Shaping a nanobody against a YopX family protein

The target was a YopX family protein from Lactiplantibacillus pentosus, or possibly one domain of it.

Target sequence: MIKFRAWDKVQKVMMVPRDMQTDSDGNIFYVEARSLDGEYDEGDLDVFELEQFTGLTDVNGKDIYEGDILENRKYRSIVKFARGKFLADVVGVISRFDLIGEIHGSKVIGNVHANPELLKG

The site lay across several strands and their neighbouring loops. It included target residues K3 to R5, M14 to M20 and R34 to D37, along with Y65 and N111. The binder was a nanobody, a single antibody domain with three binding loops, CDR1 to CDR3.

Starting nanobody: QVQLQESGGGLVEAGGSLRLSCLGSGLISSLDAIGWFRQAPGKEREFVASIWTSIDVTNYADSVKGRFTISRDNAKNTVYLQMSSLKPEDTAVYYCAGLAMFEDMVWGQGTQVTVSS

Here is the predicted structure of the unmutated complex.
């Protein structure tokens, strides 16, 4: 299932997409989104950072999205999408793992927008 | 399709406390955000509090900040509104509501809260 969260970079609030428009190449170029408390915005990807649901869950059954921060016994990592797959980028070092191999021992502890302090390790 | 059912409303004296519950008939984790609204007689429905299912972010209306706390328990498939320091102006029907991508808001049927002097 294709799902997104929409981080509004201007208002600094996470929103739920209401509608999206794609170009002829399938790239999303325009988003309308809202929050439960009545915030609304629309714009291109200068306004929104889209975070895709990965289809995977952490050890506690919590859904994992792009931009989530994962923690295992050894390190924290950031969930990213590149080269057709989801990856776990280890915080503070040049190490990158396939996300599917990391979920067994990891839990979601925050995300890069709401919890930037978790990246200052 | 998630359906929402509120419970826990009632009559309480000013300064008192009450906890509302919102139970989902399907997984509440399938909603992106869940929250509470209220409507007093003759007034428009107003936002009270919300919580995100994928991140631990909560929001509150200014009129309830410091007095109300929203939380969720995924094991019980329930969202709670803990209300403290209640005032007569908190008297209203309280509705649970949910929002998911590309869908209309889903609403519960409401539970009455009455705060007496």
């Amino acid at each position: 299932m294709i799902k997104f969260r929409a981080w509004d970079k201007v208002q600094k609030v996470m929103m739920v997409p209401r509608d999206m428009q794609t170009d002829s190449d399938g790239n999303i170029f325009y988003v309308e989104a809202r929050s439960l408390d009545g915030e609304y915005d629309e714009g291109d990807l200068d306004v929104f950072e889209l975070e895709q649901f990965t289809g995977l869950t952490d050890v506690n059954g919590k859904d994992i999205y792009e931009g989530d921060i994962l923690e295992n016994r050894k390190y924290r990592s950031i969930v990213k999408f590149a080269r057709g797959k989801f990856l776990a980028d280890v915080v503070g070092v040049i190490s990158r793992f396939d996300l599917i191999g990391e979920i067994h021992g990891s839990k979601v502890i925050g995300n890069v927008h709401a919890n930037p302090e978790l990246l200052k390790g | 399709q998630v359906q929402l059912q509120e419970s826990g409303g009632g009559l309480v004296e000013a300064g008192g406390s009450l906890r509302l519950s919102c139970l989902g008939s399907g997984l509440i984790s399938s909603l992106d955000a869940i929250g509470w609204f209220r409507q007093a007689p003759g007034k428009e429905r107003e936002f009270v509090a919300s919580i995100w299912t994928s991140i631990d972010v909560t929001n509150y209306a200014d009129s309830v900040k410091g007095r109300f706390t929203i939380s969720r328990d995924n094991a019980k498939n329930t969202v709670y509104l803990q209300m403290s320091s209640l005032k007569p102006e908190d008297t209203a029907v309280y509705y649970c509501a949910g929002l998911a991508m590309f869908e209309d808001m889903v609403w519960g049927q409401g539970t009455q809260v009455t705060v007496s002097s």

At the start, binder D32 formed a salt bridge with target K3, binder W52 lay against target M14 to V16, and CDR3 reached both the P17 and R34 stretches of the target. Numbering is sequential along each chain and follows no antibody scheme. All structures and binding outcomes here were predicted by a model, and none was measured. Each design added substitutions to the parent, the best nanobody up to that point.

The first design combined D56I in CDR2 with M105I in CDR3. D56 had grazed target K62, and M105 had rested on target L36. Computed binding went up, and both substitutions were kept. I56 brushed target I109 while I105 stayed on L36. Isoleucine may have suited these nonpolar neighbours, though the contacts changed too little to explain the gain.

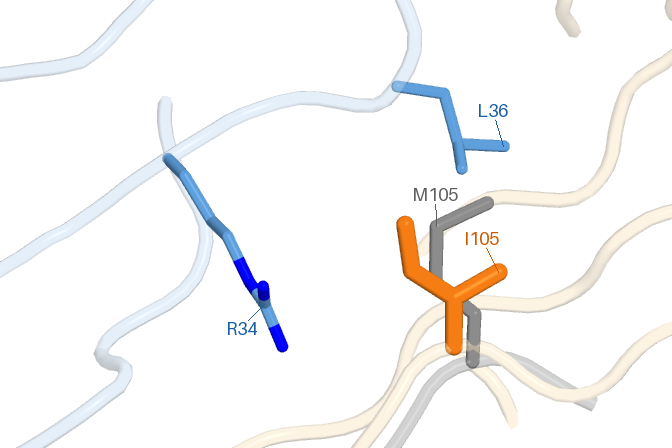
M105I beside target R34 and L36, with the old side chain gray, the new one orange and target residues blue. The close-ups each come from a single predicted structure, whose polar contacts are dashed; the text counts only contacts that most of the models share.

Next came S54Q and F102Q. S54 had hydrogen-bonded to target R5 and touched Y65, while F102 had covered target P17 to M20, bonding backbone to backbone with P17. This was a far poorer predicted binder. It had no reliable pose, perhaps because polar glutamine could not replace the ring's broad packing surface.

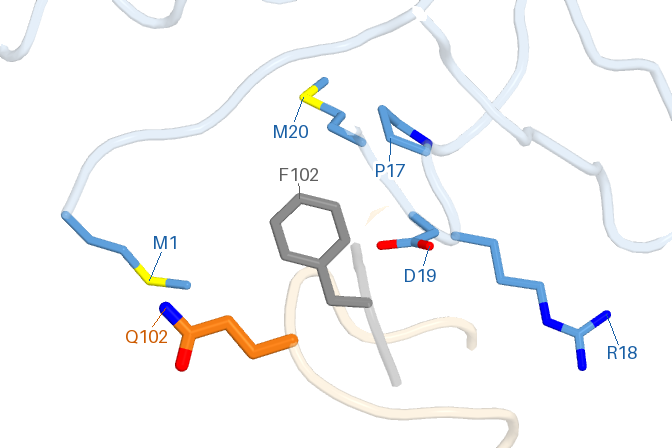
F102Q overlaid on the parent's pose, near target M1 and P17 to M20.

D32Q and A33V in CDR1 were joined by M101S in CDR3. In the parent, D32 touched target V16, A33 met target L36, and M101 lay against target K3, F4 and P17. Computed binding rose sharply, making this the new parent. Q32 and S101 both touched target K3 and hydrogen-bonded to the F4 backbone, and Q32 also bonded to target Y65. V33 stayed on L36, and binder F102 gained contact with F4. The new hydrogen bonds plausibly helped, although no substitution was tested alone.

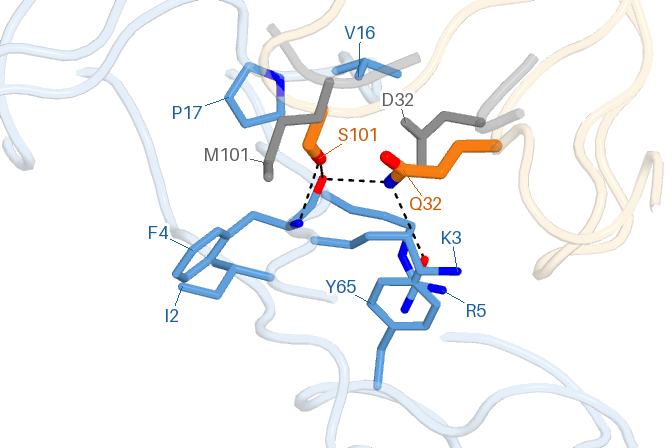
M101S and D32Q with target K3, F4, V16, P17 and Y65.

V33F was paired with L99D. V33 had leaned on target L36, and L99 had nestled among target V16, R34, S35 and L36. The pair was predicted to bind far worse. No dependable pose emerged, and either burying a charge or crowding L36 with a ring could have been responsible.

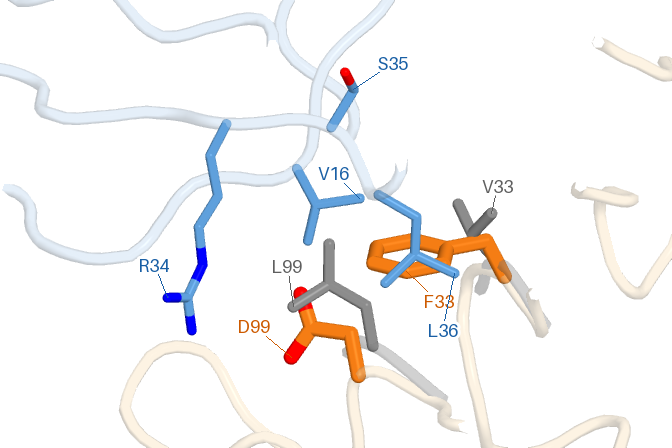
L99D and V33F on the parent's pose, with target V16 and R34 to L36.

S30F and G35N changed two small CDR1 residues that had only skimmed target K3 and L36, respectively. Computed binding fell steeply. The nanobody could not be placed with confidence, possibly because one or both positions lacked room for a larger side chain.

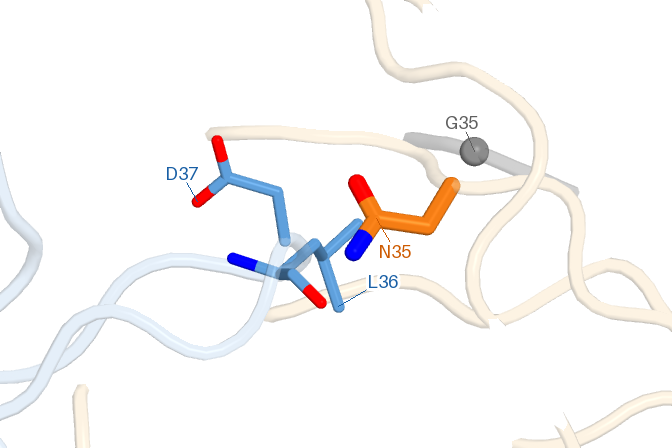
G35N on the parent's pose, beside target L36 and D37.

S29R, S54R and F102P altered all three loops. S29 had grazed target K3 and D63, S54 had met target R5 and Y65, and F102 had covered target F4 and P17 to M20. The result was a much poorer predicted binder. In a shifted pose, R29 bonded to the backbone of target G61 and R54 to that of target D63. P102 lost the bond to P17, a likely cost of proline having no backbone NH to donate.

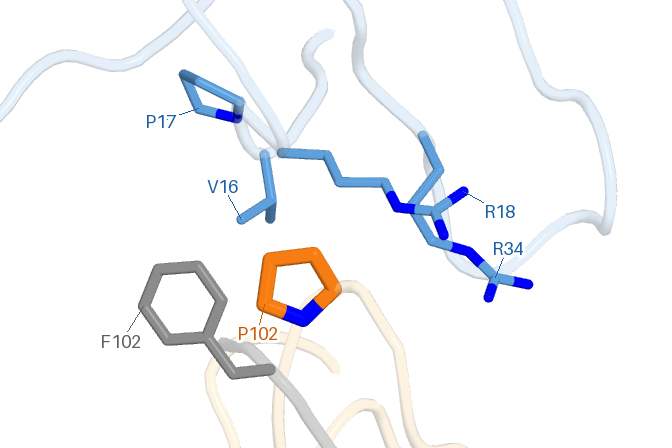
F102P near target V16 to R18 and R34, with the parent laid onto the new pose.

I56V and A97G each trimmed away one carbon. I56 had lightly touched target K62 and I109, as A97 had target L36. Computed binding stayed about level, and the parent was retained. Both new residues made only glancing contacts, suggesting that neither carbon had contributed much.

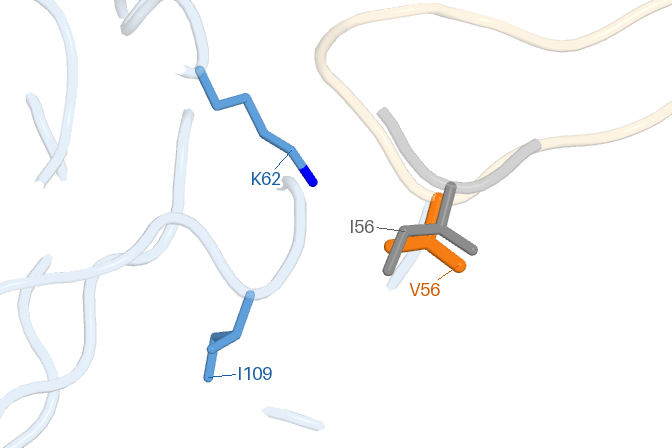
I56V beside target K62 and I109.

In CDR2, W52V accompanied S54M. W52 had spread across target R5 and M14 to V16, while S54 had bonded to R5. This design was predicted to bind much worse. It found no clear pose, probably because valine could not cover the surface that tryptophan had, though S54M may have contributed.

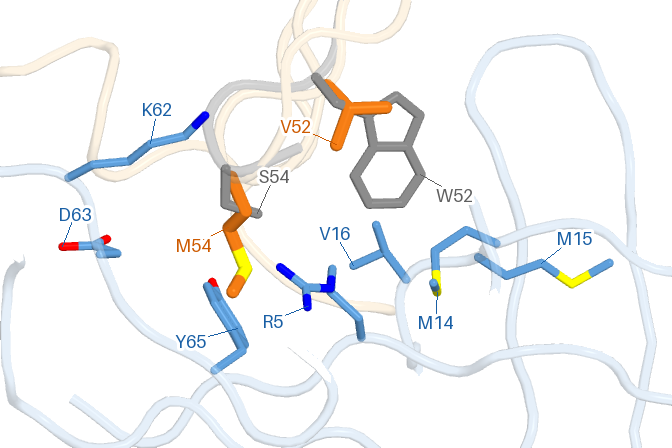
S54M and W52V on the parent's pose, with target R5, M14 to V16 and Y65.

Another design carried S50Q, L99F and E103D. S50 and L99 had both contacted target L36, and E103 had made a backbone hydrogen bond with target R34. Computed binding went far down. Yet Q50 bonded to the L36 backbone, F99 kept leucine's partners, and D103 formed a salt bridge with target R18. Binder Q32 and S101 both lost their packing against target K3, so added bulk near L36 may have disturbed the fit elsewhere.

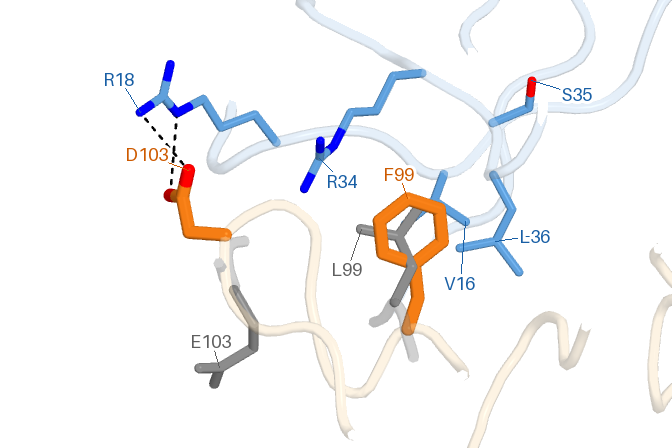
L99F and E103D with target V16, R18 and R34 to L36.

S30Y, G35F and L99F introduced three aromatic rings. S30 had brushed target K3, G35 had brushed target L36, and L99 had sat against target V16 and R34 to L36. A far poorer predicted binder resulted. Crowding around L36 was a plausible cause, but there was no trustworthy pose to inspect.

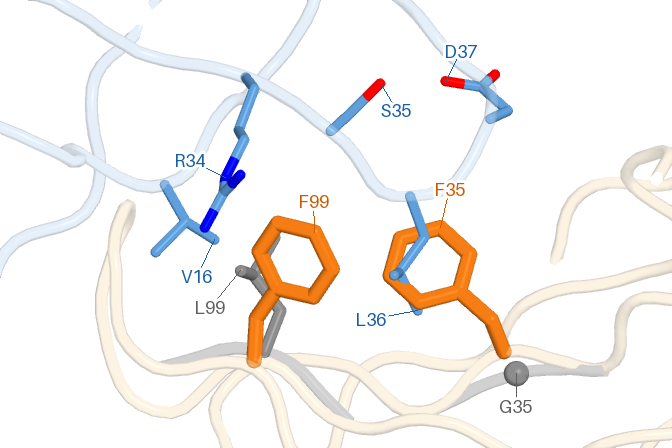
L99F and G35F on the parent's pose, near target V16 and R34 to D37.

I34L, S101V and F102P came together. I34 had scarcely reached target L36, whereas S101 and F102 had bonded to the target backbone at F4 and P17. Computed binding dropped heavily. L34 remained marginal, V101 merely grazed target V16, and P102 held no lasting contact. Losing both hydrogen bonds and the ring probably loosened CDR3.

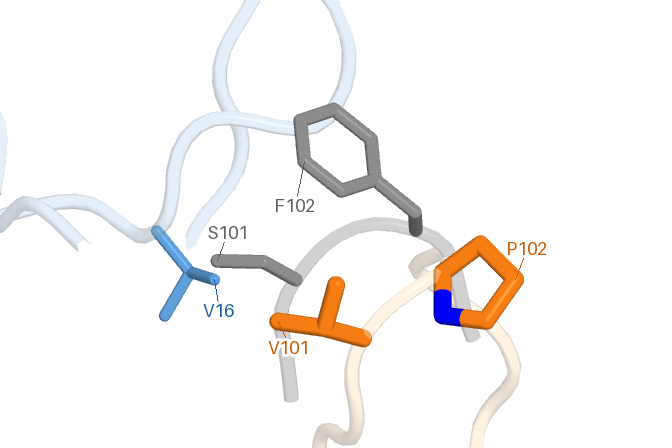
F102P and S101V near target V16, with the parent laid onto the new pose.

The next design combined I34M, S54G and I56D. Of the old residues, only S54 had made substantial contacts, with target R5 and Y65. Computed binding hardly moved, so the parent stayed. G54 gave up those contacts and D56 had no steady partner, while CDR1 gained contacts with target M1 and K3. Either the serine was dispensable or those gains offset its loss.

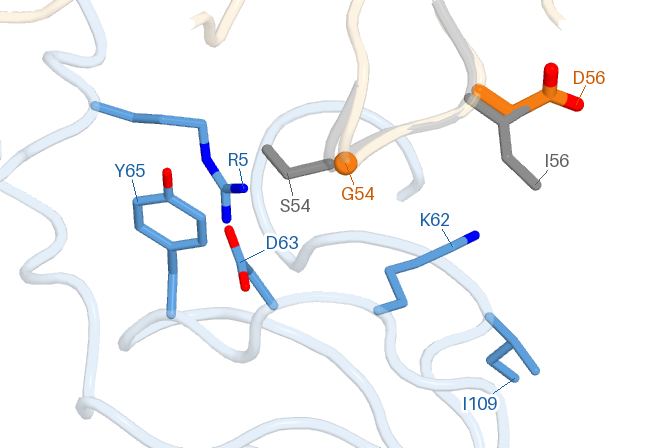
S54G and I56D with target R5, K62, Y65 and I109.

S50D, S54E and D104N redistributed negative charge. S50 had touched target L36, S54 had bonded to target R5, and D104 had skimmed target R34. The design was predicted to bind about as well as the parent and was not adopted. D50 still met L36, and E54 rested on target Y65, close to the like charge of target D63. These positions seemed able to accommodate different polar groups.

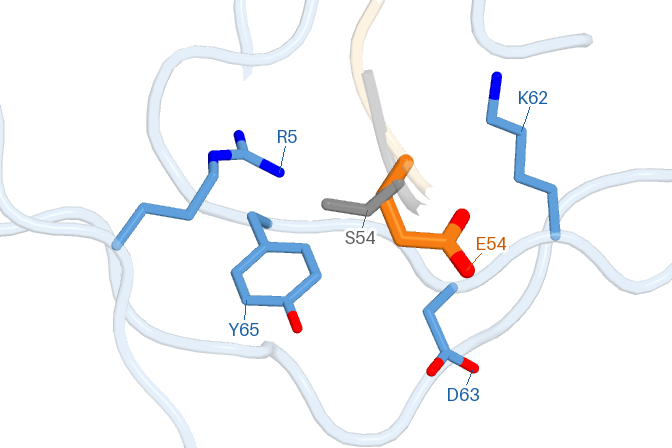
S54E among target R5, K62, D63 and Y65.

G35E and L99P both lay near target L36, which G35 had grazed and L99 had pressed against. Computed binding went down sharply, with no convincing pose. Glutamate may have forced a charge into a tight space, and proline may have bent CDR3 while removing leucine's packing.

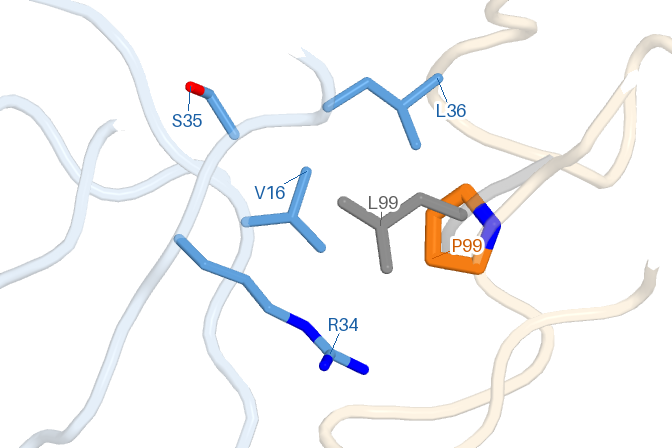
L99P on the parent's pose, with target V16 and R34 to L36.

G35D was then tried with I56Y. G35 had made faint contact with target L36, and I56 with target K62 and I109. This was a much poorer predicted binder, and its placement was uncertain. Because position 56 had accepted other residues, suspicion fell more on losing the glycine, though tyrosine could not be excluded.

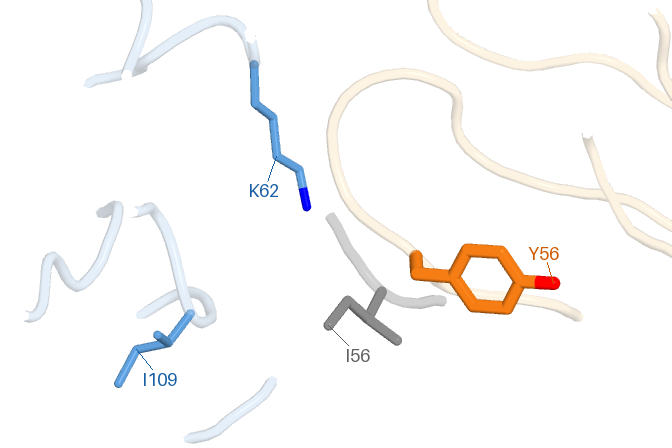
I56Y on the parent's pose, beside target K62 and I109.

W52I and D104F replaced the tryptophan lying over target R5 and M14 to V16, and an aspartate just reaching target R34. The design was predicted to bind far worse. No pose was well defined, and as with valine, a smaller branched side chain probably could not stand in for the flat ring.

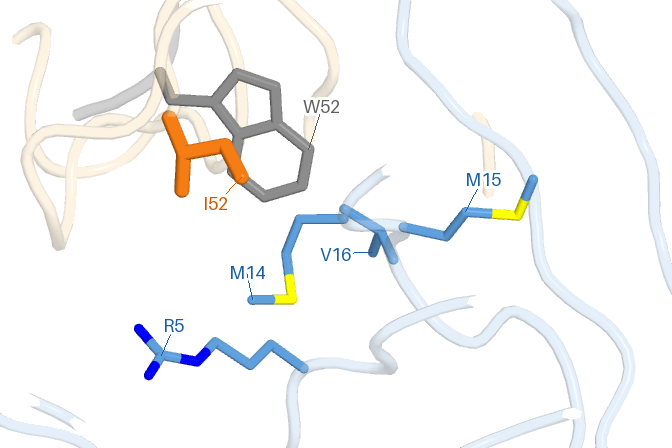
W52I with target R5 and M14 to V16.

Within CDR3, A100M was paired with F102I. A100 had brushed target V16 and P17, and F102 had spanned target F4 and P17 to M20. Computed binding went down. M100 reached target M1, while I102 kept the backbone bond to P17 but packed only against R18 and D19. That smaller footprint may explain the decline.

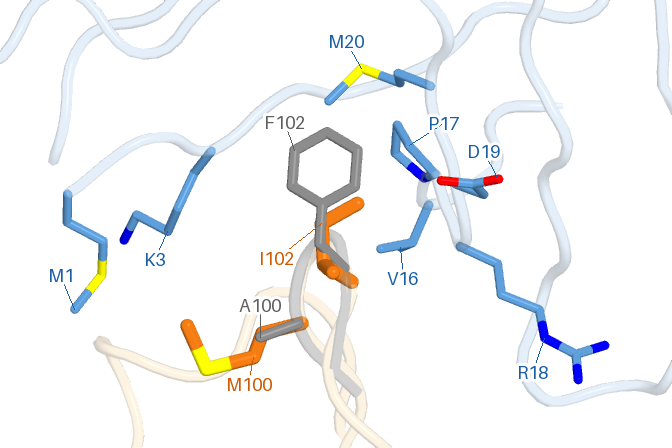
F102I and A100M with target M1 and V16 to M20.

S101A and F102L changed the neighbours that had bonded to the target backbone at F4 and P17. They gave a poorer predicted binder. L102 kept the P17 bond and most of the packing, but not that on F4, and A101 had no hydroxyl to bond with F4. A looser hold on this target strand was the likely cost.

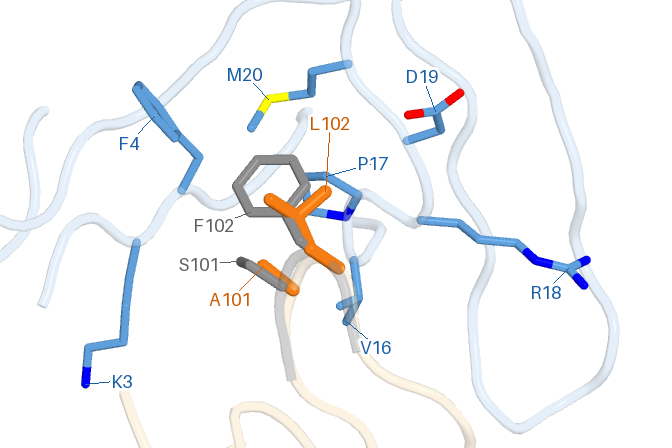
F102L and S101A with target K3, F4 and V16 to M20.

S54N and N59I were combined with L99I. S54 had contacted target R5 and Y65, N59 had grazed target D37, and L99 had met target V16 and R34 to L36. Computed binding was essentially unchanged, and the parent stood. N54 touched target K62 and Y65, I59 rested on D37, and I99 kept all of leucine's partners, suggesting that a similarly sized nonpolar residue could serve there.

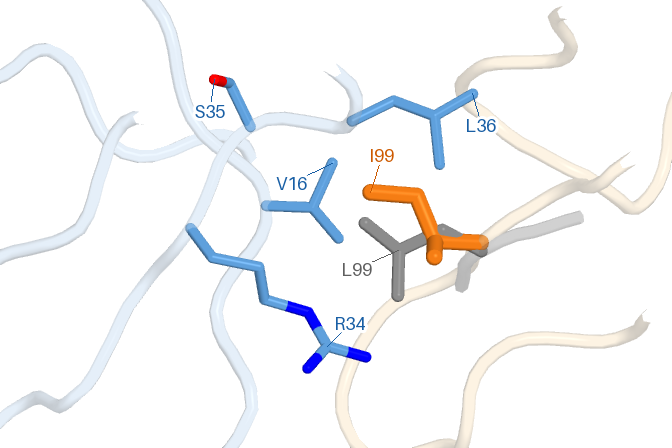
L99I against target V16 and R34 to L36.

The best design overall was the third, which carried D32Q, A33V, D56I, M101S and M105I. It was predicted to bind far better than the starting nanobody, with a confidently modelled interface.

Final nanobody: QVQLQESGGGLVEAGGSLRLSCLGSGLISSLQVIGWFRQAPGKEREFVASIWTSIIVTNYADSVKGRFTISRDNAKNTVYLQMSSLKPEDTAVYYCAGLASFEDIVWGQGTQVTVSS

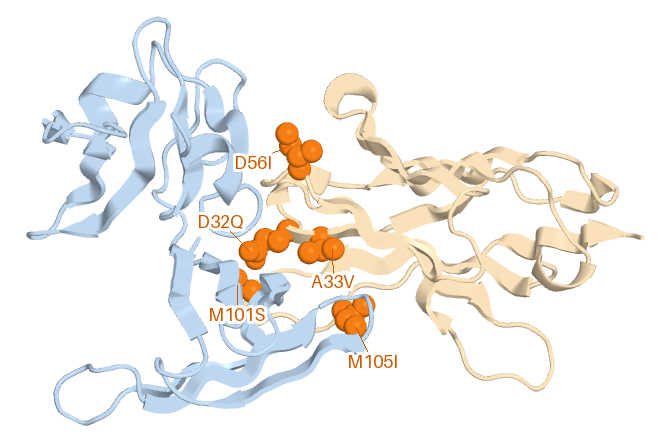
The final complex, with the target pale blue, the binder pale orange and side chains that differ from the start as orange spheres.

The predictions favored a binder with three apparent anchors: tryptophan at 52 over target R5 and M14 to V16, leucine or isoleucine at 99 between target V16 and L36, and phenylalanine at 102, with its backbone free to bond to target P17. Beside these, they favored neutral polar Q32 and S101 bonding to the backbone of target F4. Nonpolar V33 and I105 joined the binder's framework residues F37 and F47 around target L36. Binder positions 54 and 56 allowed more variety.

The changes to avoid in the binder were smaller residues at 52, a charge, ring or proline at 99, proline or glutamine at 102, and replacement of G35. Even isoleucine or leucine at 102 accompanied lower computed binding. Since substitutions always came in groups, these preferences were inferred from patterns across designs.